Engineer: The target is 2-oxoglutarate synthase subunit KorA: MRLPEGTYFLQGNEACAEGAIVAGLRFFAGYPITPSTEIAERLALRLPEEGGIFIQMEDEIASISAVIGASWVGAKAMTATSGPGFSLMQESIGYAAMTETPLVIVDVMRGGPSTGLPTLPSQGDVMQAKFGSHGDYEIIALAPATVQDMFDMTIQAFNLSEEYRVPVIILSDAEVGHMRGKVKVPEKLEVNNRKIRTDKVWHDGFAYGESLVPNFPVFGRGFRVHVTGLSHDIAGYPRNDPEVHQELVMRLSEKILKNRDRICSTQIFNENAERFIVAYGSPALAAREVIRSNGSIGLLQLKTIWPTPEKQIMEIARQAAEIIVLEMNLGQIYREIQRIACTAGCAKVRLFSKLGGEVHTPREIAMFLKGG

The starting design is a 67-residue minibinder: DEGRIVARYRSPKGTLTVRATRDDIELIRDNDEPLDLEEIFAYALMTSLAMEALFSGEDDETFEFDD

Folding the sequences together gives this model.
Amino acid sequence: MRLPEGTYFLQGNEACAEGAIVAGLRFFAGYPITPSTEIAERLALRLPEEGGIFIQMEDEIASISAVIGASWVGAKAMTATSGPGFSLMQESIGYAAMTETPLVIVDVMRGGPSTGLPTLPSQGDVMQAKFGSHGDYEIIALAPATVQDMFDMTIQAFNLSEEYRVPVIILSDAEVGHMRGKVKVPEKLEVNNRKIRTDKVWHDGFAYGESLVPNFPVFGRGFRVHVTGLSHDIAGYPRNDPEVHQELVMRLSEKILKNRDRICSTQIFNENAERFIVAYGSPALAAREVIRSNGSIGLLQLKTIWPTPEKQIMEIARQAAEIIVLEMNLGQIYREIQRIACTAGCAKVRLFSKLGGEVHTPREIAMFLKGG
Amino acid sequence: DEGRIVARYRSPKGTLTVRATRDDIELIRDNDEPLDLEEIFAYALMTSLAMEALFSGEDDETFEFDD
């Protein structure tokens, strides 16, 4: 029984688990790692009640592999992890991208590198989410800032993953994952499902139309389904042909990037401002406090990180004299924002970097705005 | 050809087989019925085992599972 319509008081990690159930999650596989453990703990209780499968695997590689397998038999599947486990998943993420496997990964980011600061927040995995495997591929990444976002964006992650046949990563952090807050569960929710191949003979299981997204050939429904991480043709069979490889890789990218406007989500505050903060995740919540007391400062909150919401960034870059990027790293999305802003014009782009496992405070942000 | 990893799950409903090589995987069933929860679980575990073996550099291996 998914949560009924109403208002609840939940931890961010619990809200993520409940959002996944609402989205139709049928299979969760995971390995315990701080600070993501409450997602698995809640799902271990709740998912069997909903007729789904929960399993603890021997490591993160086994977990993501099981999720890929479950997806290929038609089940919505998810795993949850943190920095060290996310590093182990990178080869499997590349495989899932190449095979166009819908799945959701929750990465509750913590201080790094290596073991780092296991219980404290960071935004260190953002470039890794897009570029951690080899080759040219796309993923979609979302960044929750609130407990409500943990619920809503998990549903959105499944909807995007199912629609575009792509891995979707929720880039949460230890602060958002562990904080508690109100979650409104609406009466009606939009839940998407992958489009299924219905013919009984599958000789072209990766064939696609104008959407560039092939209908999904669910394993176990027909004579045979062939899936490979090798460069392949529309039948799913390996091909060493350079033109086949180019068309495949370009399609994997184009199905996401040509739909950037539909995929990307942002929220803007004080849209006519001459100075803007750009933030995502837990720092965005602190920025929202600053702009409540200072209406002359704008905020562009990024909800989608990959693909980057270039249109929205260009819009503020054309208008603003200055853009201040908040990140709990040494500048990851900052580099993309700077690139995009330079394309649009010459807005000055500054980074307010904060390390050490603590989120920017409203006072620190206000001080930075005054000149540093 | 490259090494092959095979995993089989036998149940009263029939046999599920996963055959995998590096970056290539096949699901084979002896019937057309929709997978139930136990079969989804078995398949997910067989796929996880097969992929882990392949990534570790294993050659031909066969894994057998019963209900």

How does it sit?

Analyst: Nothing here is measured; every structure and every effect on binding is a model's prediction. The binder's third strand pairs with a target strand, binder I25 making a backbone hydrogen bond to target V227. The binder's helix lies across a largely nonpolar surface that includes target I53, I55, A66 and V73.

Engineer: The first step is A44->F, at a helix alanine resting against target F27, A66 and A70. Should we expect worse binding?

Analyst: Yes, worse than the start, which remains the incumbent. The model cannot place this variant reliably. A phenyl ring probably needs more room than the methyl group's niche offers.

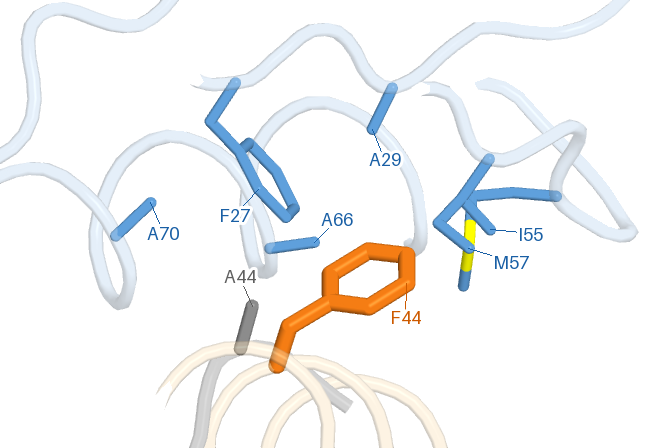
Binder A44->F, with the old side chain gray, the new one orange, and target residues including F27, A66 and A70 blue. In every panel, a dashed line is a polar contact in that particular model; the description keeps to bonds found in a majority of the models.

Engineer: Binder S48 hydrogen-bonds to the backbone of target A62 and touches S65 and A66. Would S48->L bind less well?

Analyst: Yes, it is predicted to, so serine stays. No dependable pose emerges, but leucine cannot make that hydrogen bond and may crowd the target helix.

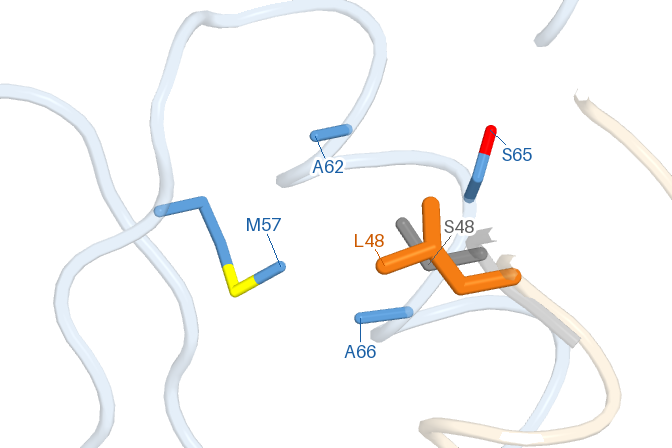
Binder S48->L beside target A62, S65 and A66.

Engineer: On the binder's third strand, R29 lies against target G220. With R29->K, would binding get stronger?

Analyst: Yes, much stronger in the prediction, and this becomes the incumbent. K29 lies against target F219, and binder L37 gains contact with target G52. Lysine keeps the positive charge, and its slimmer tip may let it settle against the aromatic ring, though that is a modest change for so large a gain.

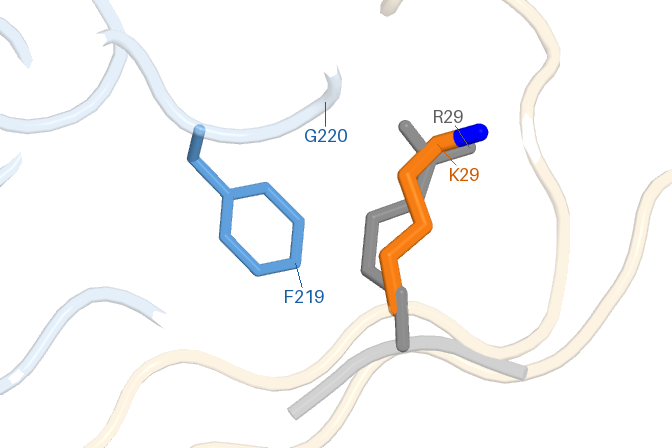
Binder R29->K with target F219 and G220.

Engineer: Binder L27 nestles among target W72, F219 and V225, and pairs with the V225 backbone. Should L27->A bind worse than the incumbent?

Analyst: Yes, far worse by the model, so leucine is kept. Alanine retains the backbone bond and the F219 contact but loses the packing against W72 and V225. Strand pairing apparently needs the support of a side chain that fills this hydrophobic patch.

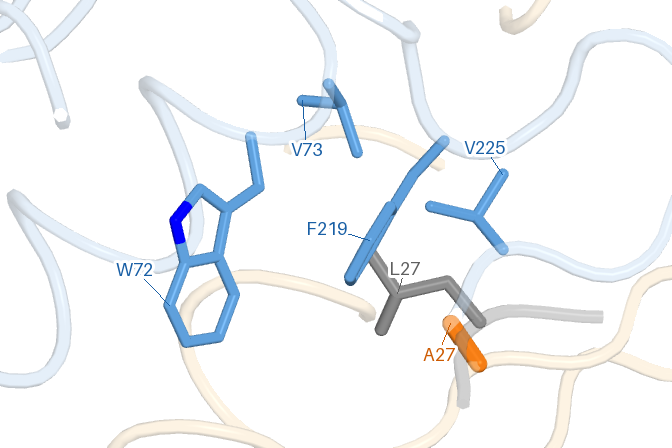
Binder L27->A among target W72, F219 and V225.

Engineer: F55, on the binder helix, touches target E91 and Y95. Would the F55->R variant bind less well?

Analyst: No, it is predicted to bind better, and R55 joins K29 in the incumbent. Arginine leans on target I61 and hydrogen-bonds to target S65, while binder M51 trades target I68 for W72. A long side chain with a polar tip may suit this mixed surface better than a ring.

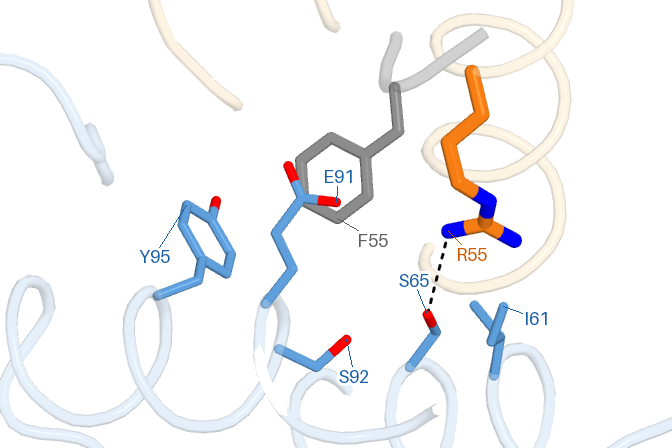
Binder F55->R with target I61, S65, E91 and Y95.

Engineer: This step pairs D23->P with L45->I. Binder D23 touches target L230 and makes a backbone hydrogen bond to target T228; binder L45 meets target M57. Would the pair strengthen binding?

Analyst: No, predicted binding weakens, and neither mutation is kept. The L230 and M57 contacts survive, but the bond to T228 goes, and binder M51 leaves target W72. Proline's constrained backbone could be responsible, as could a beta-branched residue in the helix; the effects are not separated.

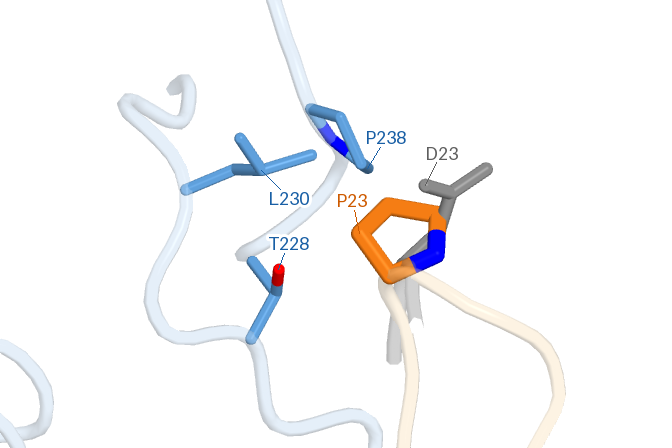
Binder D23->P near target T228, L230 and P238.

Engineer: P34, in a binder loop, only grazes target R221. Should P34->D bind worse?

Analyst: Yes, the computed result is far worse, so proline stays. Aspartate forms a salt bridge with R221, so the contacts do not explain the loss. Possibly another negative charge unsettles a loop that already holds binder D32, E33 and D36.

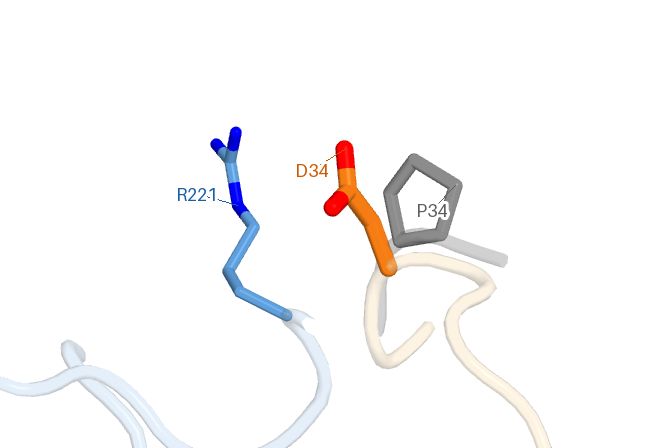
Binder P34->D beside target R221.

Engineer: Now E26->T with A50->V. Binder E26 forms a salt bridge with target R224 and touches H226, while binder A50 has no lasting contact with the target. Would this bind less well?

Analyst: No, it is expected to bind better, and both mutations enter the incumbent. T26 only brushes target R224, V225 and H226, V50 makes no steady contact, and binder D24 regains its packing against H226. Threonine may favor the strand, or valine may firm up the binder's fold, but neither can be credited alone.

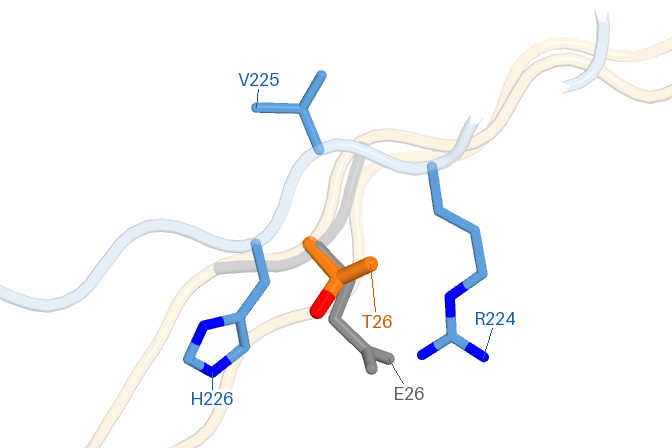
Binder E26->T opposite target R224, V225 and H226.

Engineer: Binder L35 reaches from its loop to target V73 and F219. Would L35->I make binding stronger?

Analyst: No, modelled binding stays about the same, and the incumbent stands. Isoleucine touches the same partners, and binder I40 picks up target A70. The patch seems indifferent to where the side chain branches.

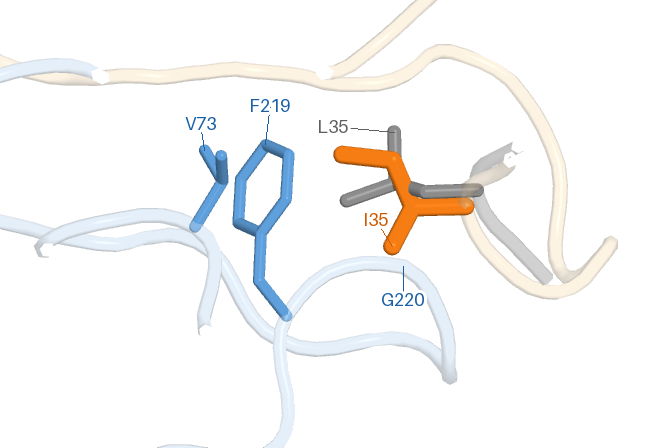
Binder L35->I with target V73 and F219.

Engineer: Consider A44->K with L45->F. Binder A44 sits against target F27, A66 and A70, and binder L45 against target I55 and M57. Should we expect worse binding?

Analyst: Yes, far worse in the prediction, and both are dropped. There is no trustworthy pose to read contacts from. Lysine would put bulk and charge into a nonpolar niche, which fits the earlier loss with phenylalanine at 44, though L45->F may contribute too.

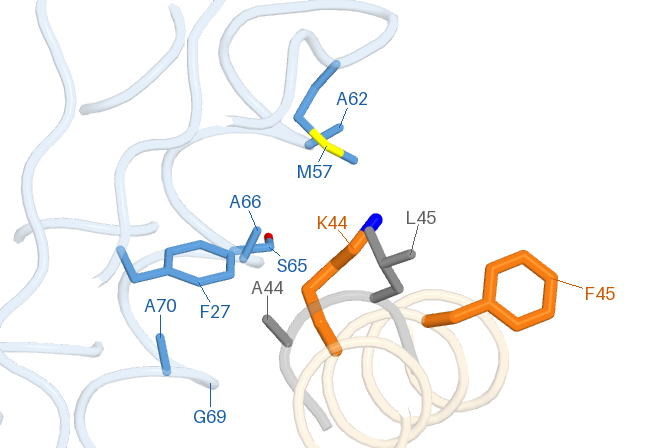
Binder A44->K and L45->F amid target F27, M57, A66 and A70.

Engineer: Back at binder P34, with its faint touch on target R221, would P34->T bind less well?

Analyst: No, about as well by the model, so the incumbent is unchanged. Threonine skims target G220, and binder D32 gains a hydrogen bond to the R221 backbone. Proline therefore looks dispensable, suggesting that the earlier loss comes from something particular to aspartate.

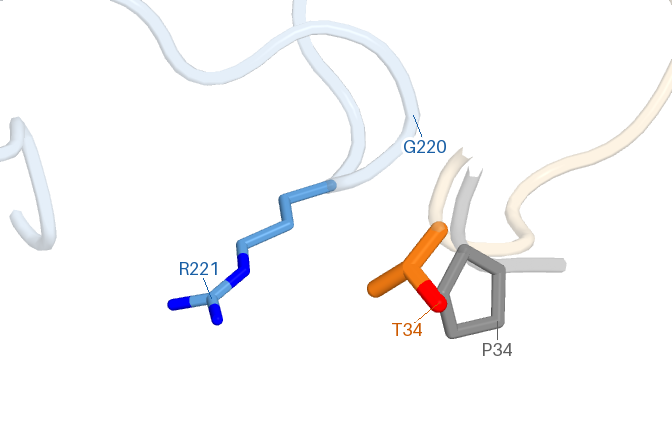
Binder P34->T near target G220 and R221.

Engineer: F41, on the binder helix, covers target I53 and I55. If the binder carried F41->A, would it bind more strongly?

Analyst: No, predicted binding is about level, and F41 stays. Alanine keeps I53 and loses I55, while binder I40 gains contact with I53. That neighbor may compensate for the missing ring.

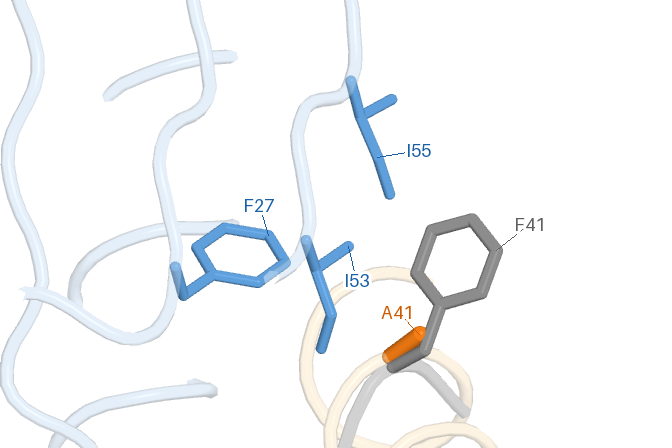
Binder F41->A with target F27, I53 and I55.

Engineer: Next come D24->G and E52->Q together. Binder D24 hydrogen-bonds to target H226 and lies against it and T228; binder E52 has no stable target contact. Should this variant bind worse?

Analyst: No, it is computed to bind about the same, and is not adopted. G24 hardly reaches the target strand, and Q52 just brushes target E58 and A62. Binder D23 exchanges target L230 for P238. Both T26 and the D23 backbone of the binder now hydrogen-bond to H226, perhaps replacing the lost bond.

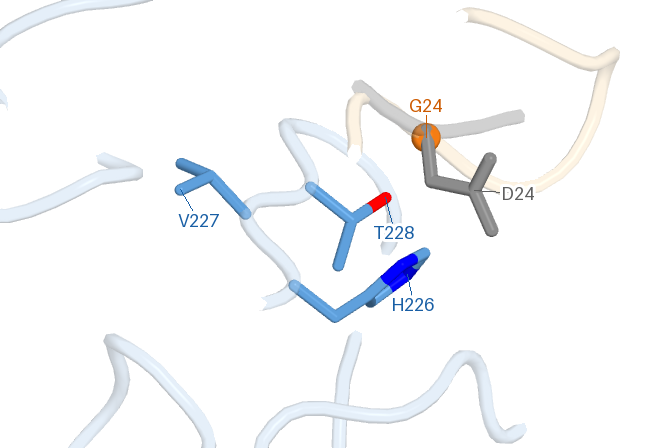
Binder D24->G opposite target H226, V227 and T228.

Engineer: Binder L35 still rests on target V73 and F219. Would L35->V bind less well?

Analyst: No, about as well in the model, and leucine remains. Valine holds both contacts, and binder I40 again gains target A70. A smaller aliphatic side chain seems sufficient here.

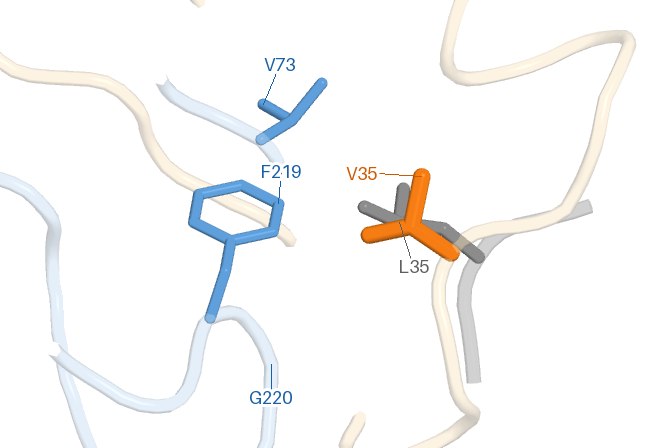
Binder L35->V with target V73 and F219.

Engineer: Take D24->G alone, removing the binder side chain that bonds to target H226 and touches T228. Would binding get stronger?

Analyst: No, it is predicted to stay about the same, so D24 is retained. Glycine makes only glancing contact, and binder D23 and T26 again bond to target H226. That supports compensation by the neighbors and suggests that E52->Q adds little.

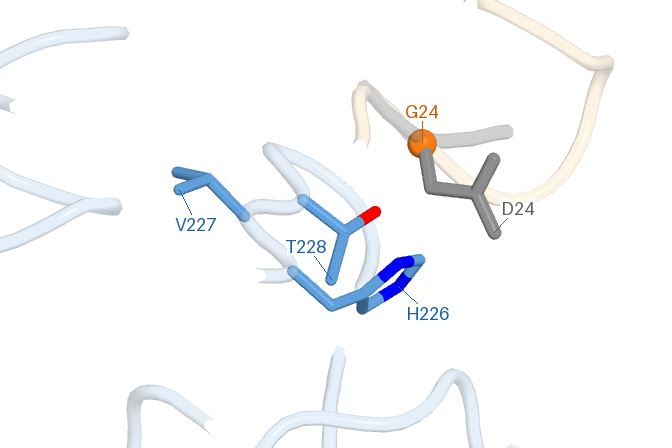
Binder D24->G beside target H226, V227 and T228.

Engineer: Which design comes out best overall?

Analyst: The one carrying E26->T, R29->K, A50->V and F55->R. It is predicted to bind far better than the start, with a confidently modelled interface: DEGRIVARYRSPKGTLTVRATRDDITLIKDNDEPLDLEEIFAYALMTSLVMEALRSGEDDETFEFDD

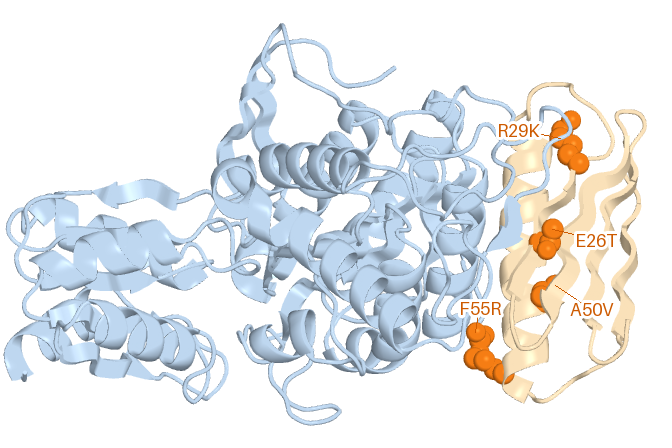
The final complex, with the target pale blue, the binder pale orange and the side chains that differ from the start as orange spheres.

Engineer: What does this target want from a binder?

Analyst: The predictions favor a strand whose positions 25 and 27 pair with target V227 and V225, with a substantial hydrophobe such as L27 against target W72 and F219. They prefer lysine to arginine at binder 29, also against F219. On the helix, they favor small residues where it comes closest: A44 by target F27, A66 and A70, and S48 bonding to the target A62 backbone. Arginine at 55 is preferred to phenylalanine and reaches target I61 and S65. Binder T26 and V50 are supported only as a pair.

There is latitude elsewhere in the binder: 35 accepts leucine, isoleucine or valine, 41 tolerates alanine, 24 glycine and 34 threonine. The predictions argue against bulk at 44 or 48, trimming 27 to alanine, aspartate at 34, and combining P23 with I45. They also give no reason to chase salt bridges here, since one variant gains a bridge and fares far worse, while another loses one and improves.